The binder covered a patch of isopentenyl-diphosphate Delta-isomerase, from Pseudomonadota, made up of an exposed strand edge, the aromatic side chains beside it and an adjoining helix. The structures and binding effects described here were all predicted by computation, and none was measured.

Target sequence: MDEYVVLVDDQDRQIGIREKIESHRQGLRHRAFSVILMDGPNILLQRRSGHKYHSAGLWANAACGHPRPDENLPSAAHRRLNEEMGIQCDLTWKAVTHYQADVGKEMTENEIVHLFFGNYTGPAYPNPDEADDWGWFRLDSIREHIESASCYSYWLKEYFRQRLI

Starting 63-residue minibinder: MLKISYEELRELAKEAAKKGFLIKIRRKNSPRYPYIVPAGYLEEGDEVSEEELKALIEVVEER

Here is the predicted structure of the unmutated complex.
Amino acid sequence: MDEYVVLVDDQDRQIGIREKIESHRQGLRHRAFSVILMDGPNILLQRRSGHKYHSAGLWANAACGHPRPDENLPSAAHRRLNEEMGIQCDLTWKAVTHYQADVGKEMTENEIVHLFFGNYTGPAYPNPDEADDWGWFRLDSIREHIESASCYSYWLKEYFRQRLI
Amino acid sequence: MLKISYEELRELAKEAAKKGFLIKIRRKNSPRYPYIVPAGYLEEGDEVSEEELKALIEVVEER
């Protein structure tokens, strides 16, 4: 079954919907979200499965994805956190940003991304189709090496660059 | 968890880090597990599983 994303203007107003893969091939701006789980100085990351269509094997925030056309953002964030990591956690919207990046295979991420934060202390139970590992990272250690490291996703690096984390 | 000296673990992690590998550890007296740690952030008493140690050695070995 095809997955659709919400196309948006530069003010995050819906202007249409489009099939996900085609949206990325054409670099169309669409609505997205990221879930960031923290426990004090610790951040919970996943390692993206080798089966992911881009950024496979890279470490990223606890979940990310796209709201469906009829799905509100908090519901989408909670849904993907559960689907990717088996986690249920209270989330708070804290920020929105825009980025555009070539992610390989003739695809472009062009996203207005809403960031949801949660306090979490428990384990993860990743869906192996989505993530093949997880763990706790210290924020101070990530900040010291993330710009020179090749093991983190583009969007995670961007969140640190913009000081949203 | 396998016992390995802090110095031995640190050397393996440094070599693996050159290939983009981070090491999974259990940190003494922390309820958070696992931690993912670059070589410069290991602490004395950090423990690795047998499985993680094998993966680390494999990454370090050249072929």
């Amino acid at each position: 079954m095809d997955e659709y994303v919400v196309l948006v203007d530069d003010q995050d107003r819906q202007i249409g919907i489009r099939e996900k893969i085609e949206s990325h091939r054409q670099g169309l701006r669409h609505r997205a979200f990221s879930v960031i789980l923290m426990d004090g100085p610790n951040i919970l990351l996943q390692r993206r499965s080798g089966h992911k269509y881009h950024s496979a094997g890279l470490w990223a925030n606890a979940a990310c994805g796209h709201p469906r056309p009829d799905e509100n953002l908090p519901s989408a964030a909670h849904r993907r956190l559960n689907e990717e990591m088996g986690i249920q956690c209270d989330l708070t919207w804290k920020a929105v940003t825009h980025y555009q990046a070539d992610v390989g295979k003739e695809m472009t991420e062009n996203e207005i991304v809403h960031l949801f934060f949660g306090n979490y202390t428990g384990p993860a139970y990743p869906n192996p189709d989505e993530a093949d590992d997880w763990g706790w990272f210290r924020l101070d250690s990530i900040r010291e090496h993330i710009e020179s490291a090749s093991c983190y996703s583009y969007w995670l690096k961007e969140y640190f660059r913009q000081r949203l984390i | 968890m396998l016992k390995i000296s802090y110095e031995e673990l640190r050397e393996l992690a440094k070599e693996a880090a050159k290939k983009g590998f981070l090491i999974k550890i259990r940190r003494k007296n922390s309820p958070r597990y696992p931690y993912i740690v670059p070589a410069g952030y290991l602490e004395e008493g950090d423990e690795v599983s047998e499985e993680e140690l094998k993966a680390l050695i494999e990454v370090v070995e050249e072929r």

At the start, binder Pro34 and Ile36 made backbone hydrogen bonds with target Trp136, while the Ile36 side chain lay against target Trp59, Gly135 and Phe137. On the binder's first strand, Leu22 touched target Phe137 and Lys24 formed a salt bridge with target Asp133. From the binder's loops, Arg32 paired with target Asp39, and Tyr41 reached target Ser141 and Glu144 on the helix. Each mutant was built on the best design so far, the incumbent, and compared with it.

The first mutant carried R32E+I36W, and the predicted outcome for binding was a decline. Binder Trp36 kept the isoleucine's contacts, reached target Asp133 and hydrogen-bonded to the backbone of target Trp134. Binder Glu32, however, lost the salt bridge to target Asp39 and the packing against target Thr121 and Trp136. Repulsion between the carboxylates was a plausible cause, and the starting design stayed.

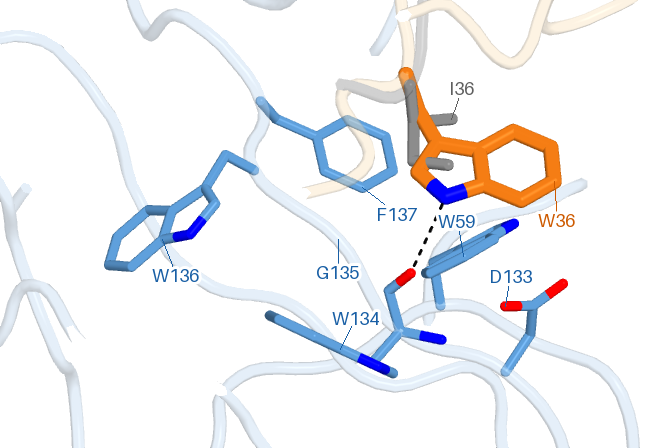
I36W beside target Trp59 and Asp133 to Phe137, with the old side chain gray, the new one orange and target residues blue. These views use one predicted model apiece and draw its polar contacts as dashes; only those that persist from model to model count as bonds in the text.

With Y35M+I36W, predicted binding went up. On the binder's second strand, Met35 gave up the tyrosine's contacts with target Asn42 and Trp136, retaining only Arg138. Binder Trp36 again spread over the aromatic patch and bonded to the target Trp134 backbone, presumably through its indole NH. That looked the likelier source of the gain, although neither substitution was tested alone. Both were carried forward.

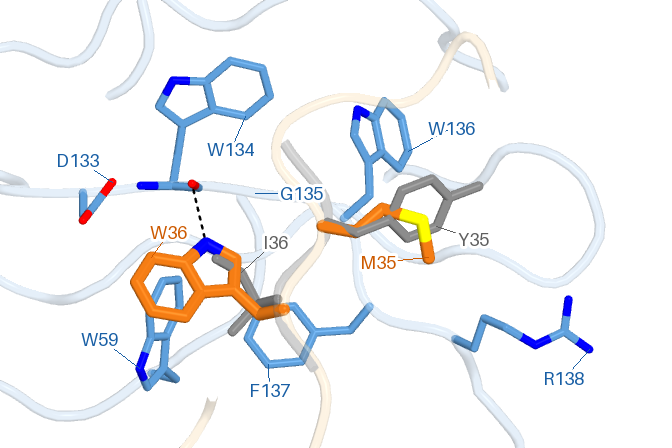
Y35M+I36W with target Trp59 and the strand from Asp133 to Arg138.

R32Q likely made the binder neither tighter nor looser than the incumbent. Glutamine replaced the salt bridge to target Asp39 with a hydrogen bond and rested against target Asn42 and Trp136. A neutral donor thus seemed to serve as well as a positive charge. The incumbent kept Arg32.

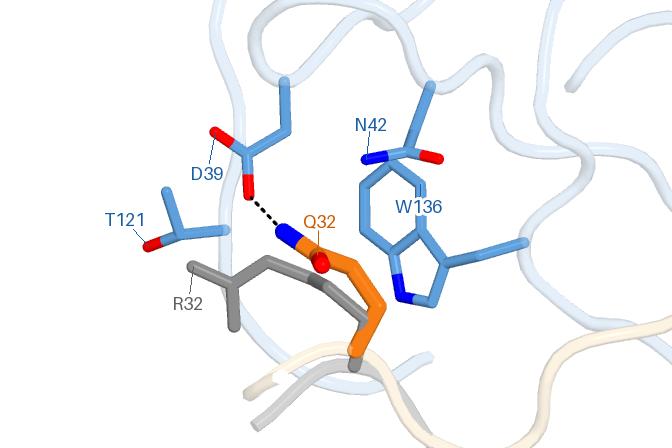
R32Q with target Asp39, Asn42, Thr121 and Trp136.

Introduced into the incumbent, P38Y produced a loss in modelled binding. The proline, on the binder's second strand, had sat against target Ser141 and His145. Tyrosine kept His145 and hydrogen-bonded to target Tyr152, but left Ser141, while binder Leu22 lost touch with target His145. The compact proline may have fitted the helix better, and it was retained.

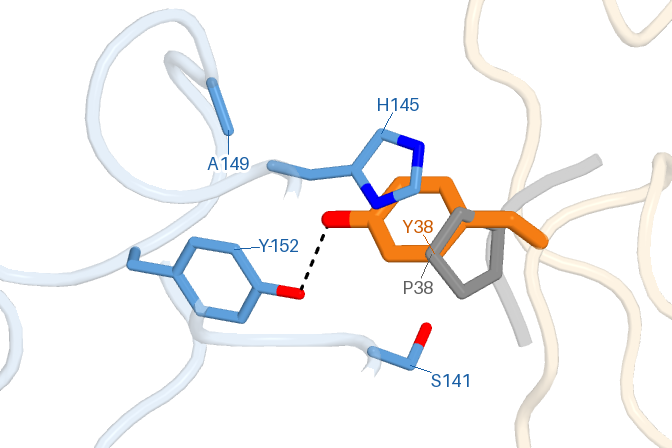
P38Y with target Ser141, His145, Ala149 and Tyr152.

As for P34I+Y41H, the mutant was predicted to bind more loosely and was set aside. Binder His41 hydrogen-bonded to both target Ser141 and Glu144. Binder Ile34 preserved the backbone pairing but lost the proline's packing on target Trp134, and binder Arg32 came off target Thr121 and Trp136 as its neighbour Tyr33 moved in. Proline may have held this loop in shape, though the histidine could also have contributed.

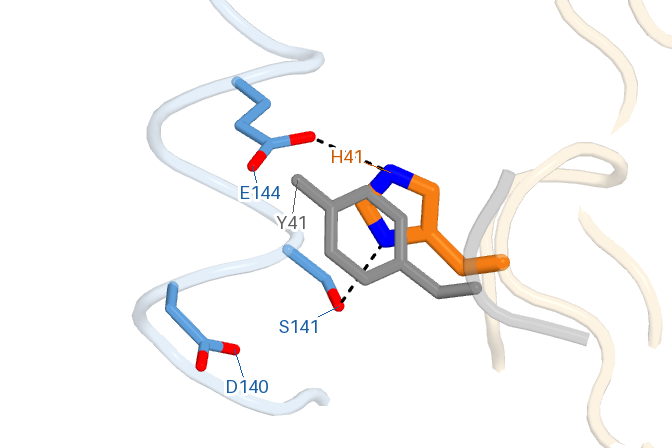
Y41H with target Asp140, Ser141 and Glu144.

In the models, R32L+W36M seemed to bind less strongly than the incumbent. Binder Leu32 still packed against the target but had no polar group for target Asp39. Binder Met36 covered target Trp59, Gly135 and Phe137, yet lost Asp133 and the hydrogen bond to Trp134, and binder Leu22 shed packing too. Either substitution could have been responsible, and neither was kept.

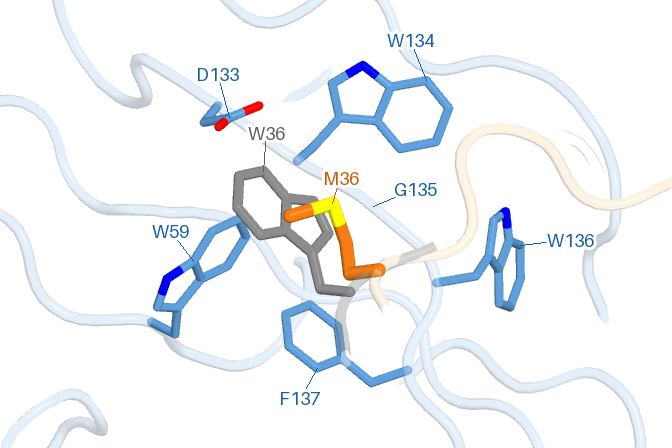
W36M with target Trp59 and Asp133 to Phe137.

The next change was R27K+W36F, and the computed outcome was a steep decline. In a binder loop, Lys27 made no lasting contact where arginine had been near the like charge of target Arg138, which looked harmless. Binder Phe36 lost target Asp133 and the bond to the Trp134 backbone, as methionine had. This suggested that an aromatic ring without a donor was insufficient, although the contacts did not explain so large a drop. The incumbent stood.

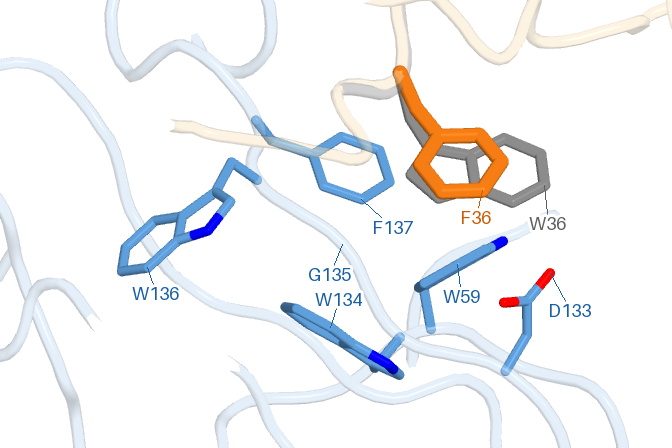
W36F with target Trp59 and Asp133 to Phe137.

When Y41E was made, predicted binding rose. The tyrosine had leaned on target Ser141 and hydrogen-bonded to Glu144; glutamate instead hydrogen-bonded to Ser141, and binder Arg32 gained a bond to the target Thr121 backbone. A carboxylate is a good acceptor for a serine hydroxyl, which perhaps outweighed the nearby negative charge of target Glu144. This mutant became the incumbent.

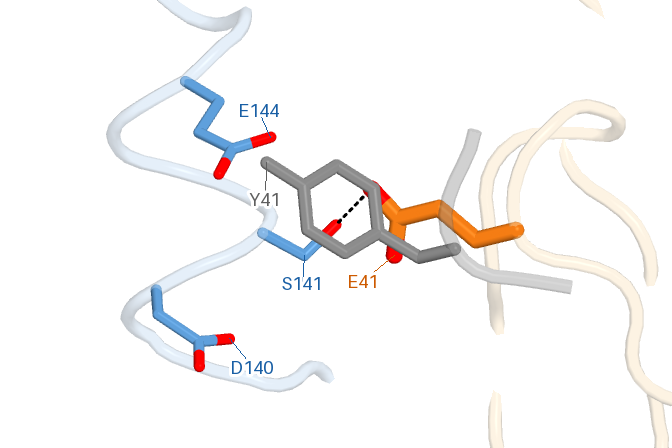
Y41E with target Asp140, Ser141 and Glu144.

P34V+M35L was expected to make a far looser binder. Binder Leu35 packed on target Trp136 instead of Arg138, and binder Val34 lost target Trp134. Binder Arg32 also lost its salt bridge to target Asp39, which binder Tyr33 now engaged. The rearrangement echoed the earlier proline replacement, again without isolating it, and the pair was dropped.

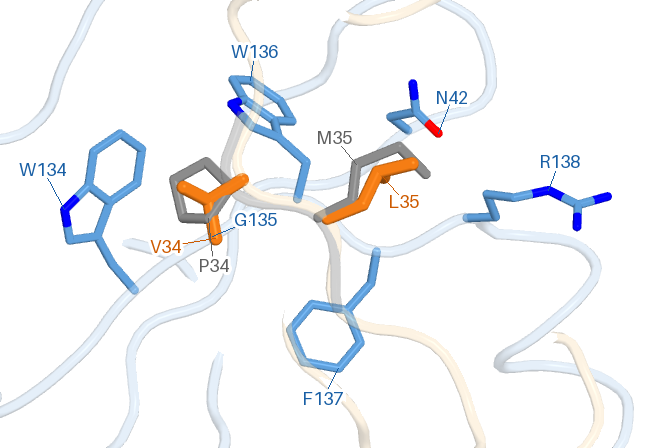
P34V+M35L with target Asn42 and Trp134 to Arg138.

Placed in the incumbent, L22I+R27M+E41S produced a large loss in predicted binding. Binder Leu22 had touched target Phe137, binder Arg27 had grazed target Arg138, and binder Glu41 had bonded to target Ser141. The mutant could not be positioned reliably on the target, so no new contacts could explain the loss. It went no further.

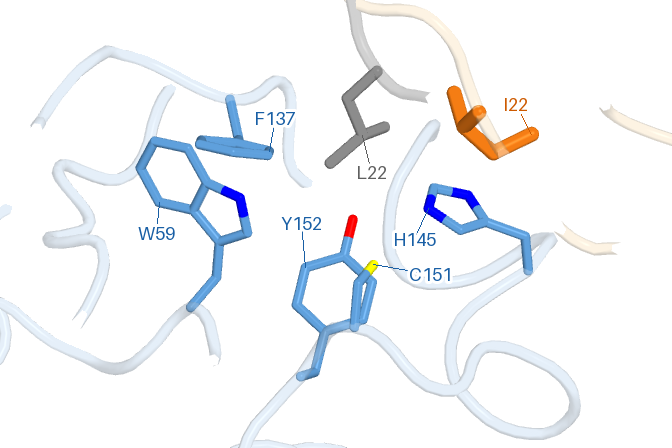
L22I, laid onto the earlier design's pose, with target Trp59, Phe137, His145, Cys151 and Tyr152.

For L22M+R27N+R32M, the prediction was much looser binding. Methionine at binder position 32 could not reproduce the arginine's salt bridge to target Asp39 or its hydrogen bond to target Thr121. With the binding geometry again uncertain, however, the damage could not be assigned to any one substitution. The incumbent was unchanged.

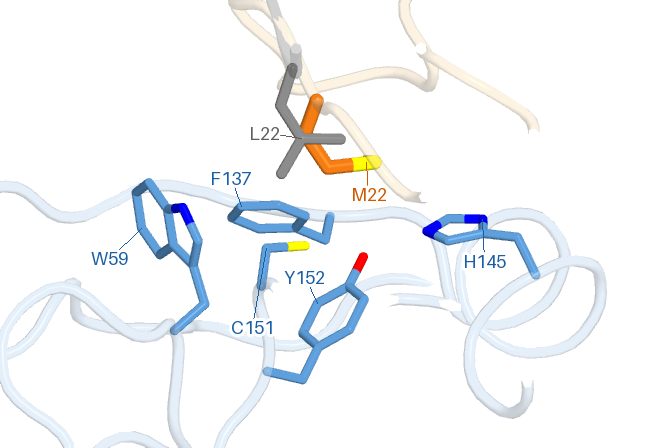
L22M with target Trp59, Phe137, His145, Cys151 and Tyr152.

The K24A+R27E+P34M mutant appeared, as modelled, to bind far less strongly. Binder Ala24 lost the salt bridge to target Asp133, and binder Glu27 found no stable partner. The binder sat differently, with its Met34 leaving target Trp134 for Trp59, Gly135 and Phe137, the patch that binder Trp36 had occupied. This suggested a slip in strand register, and none of these substitutions was kept.

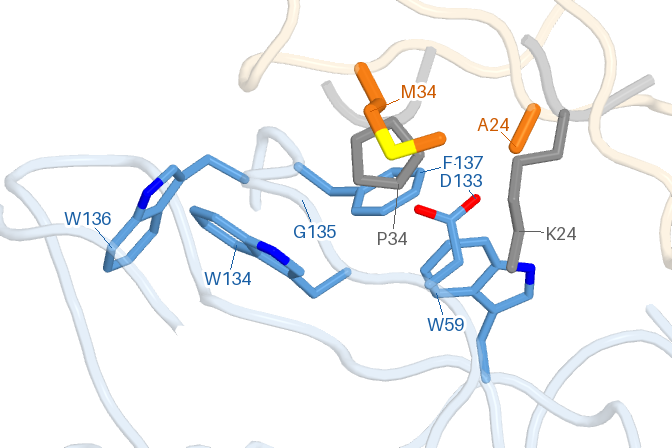
K24A+P34M with target Trp59 and Asp133 to Phe137, the old binder laid onto the new pose.

Another mutant combined I25V+R32Y+V37I, and the predicted outcome was an improvement. Binder Tyr32 traded the salt bridge for a hydrogen bond to target Asp39, left Thr121, and packed against target Asp39, Asn42 and Trp136. A ring tipped with a hydroxyl plausibly suited this partly polar, partly aromatic site. Binder strand positions 25 and 37 made no persistent target contact before or after, but might have acted through the fold. All three substitutions entered the incumbent.

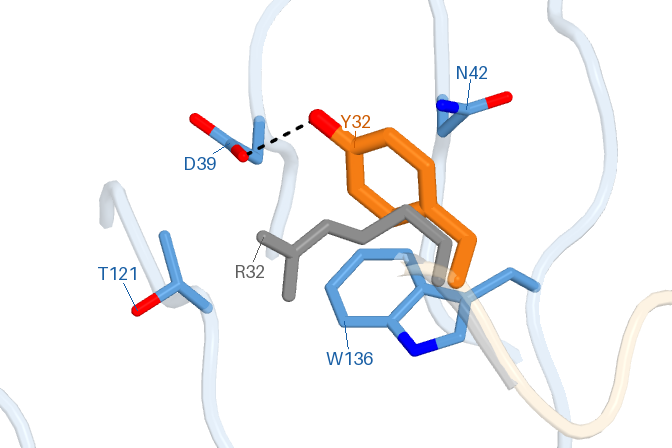
R32Y with target Asp39, Asn42, Thr121 and Trp136.

With L22Y, computed binding went down. The leucine had nestled among target Trp59, Phe137 and Cys151, whereas tyrosine kept only Phe137 and added a hydrogen bond to target Tyr152. That bond apparently did not repay the lost nonpolar packing, so leucine stayed.

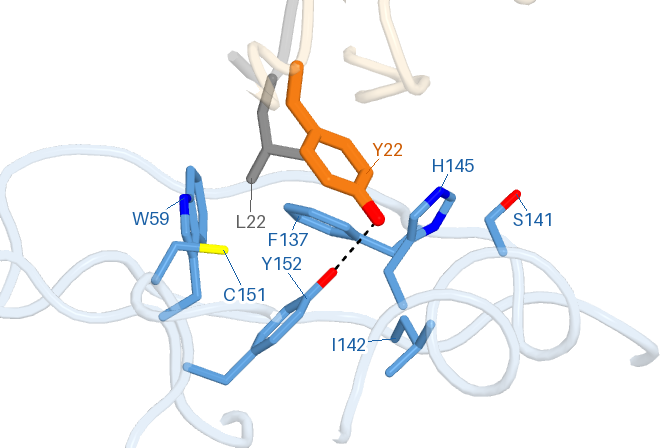
L22Y with target Trp59, Phe137, His145, Cys151 and Tyr152.

L22I likely left binding about where the incumbent had it. Isoleucine lost target Trp59 but held Phe137 and Cys151, suggesting that either branched aliphatic side chain could fill this site. It was not adopted.

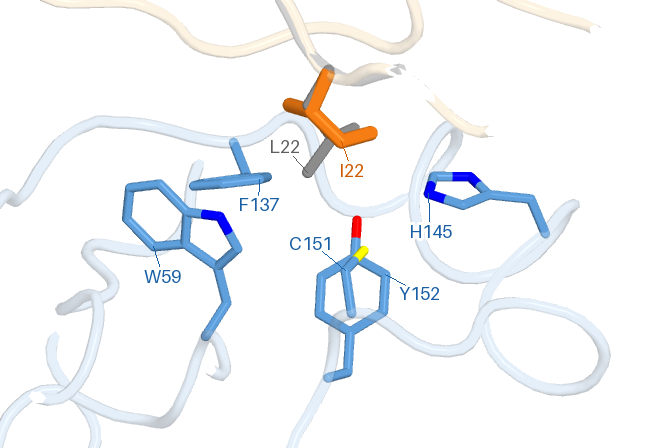
L22I with target Trp59, Phe137, His145, Cys151 and Tyr152.

Introduced into the incumbent, Y32D+M35Q produced a predicted loss in binding. Binder position 35 only brushed the target with either side chain. Binder Asp32 lost all the tyrosine's contacts, while binder Tyr33 took up hydrogen bonds to target Asp39 and Asn42. As with glutamate earlier, an acid facing target Asp39 was the probable trouble, and the mutant was discarded.

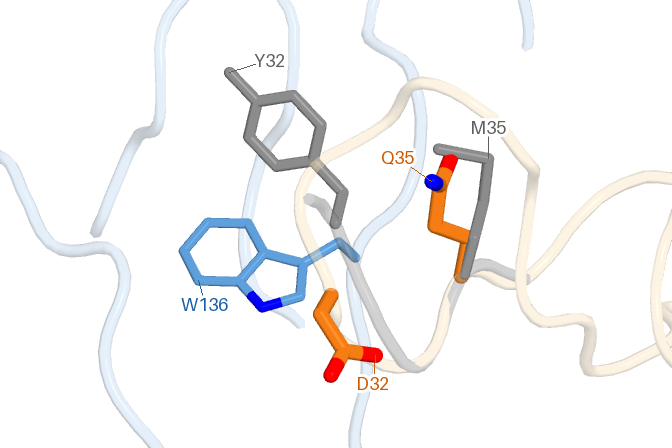
Y32D+M35Q with target Trp136, the old binder laid onto the new pose.

The best design overall was I25V+R32Y+Y35M+I36W+V37I+Y41E. It was predicted to bind far better than the start, and its interface was modelled with confidence.

Final sequence: MLKISYEELRELAKEAAKKGFLIKVRRKNSPYYPMWIPAGELEEGDEVSEEELKALIEVVEER

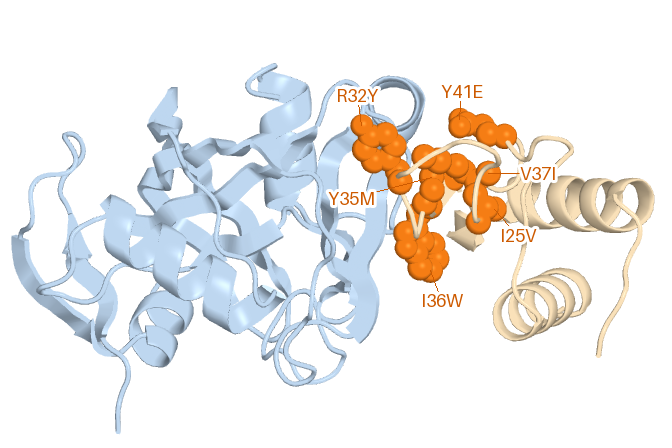
The whole final complex, with the target pale blue, the binder pale orange and side chains that differ from the start as orange spheres.

The predictions favored a binder that paired its backbone with target Trp136 through positions 34 and 36. At 36 they favored tryptophan, which both covered target Trp59, Gly135 and Phe137 and hydrogen-bonded to the Trp134 backbone. At 34 they favored proline against target Trp134, although both preferences rested on combined substitutions. Binder position 32 did best with a hydrogen-bond donor for target Asp39, whether tyrosine, arginine or glutamine. Around this core, the models favored leucine or isoleucine at 22, proline at 38 against target His145, and glutamate at 41 for target Ser141, with binder Lys24 retained opposite target Asp133. They argued against acids at 32, methionine or phenylalanine at 36, replacing Pro34, and tyrosine at 22 or 38, where a new hydrogen bond came at the expense of packing.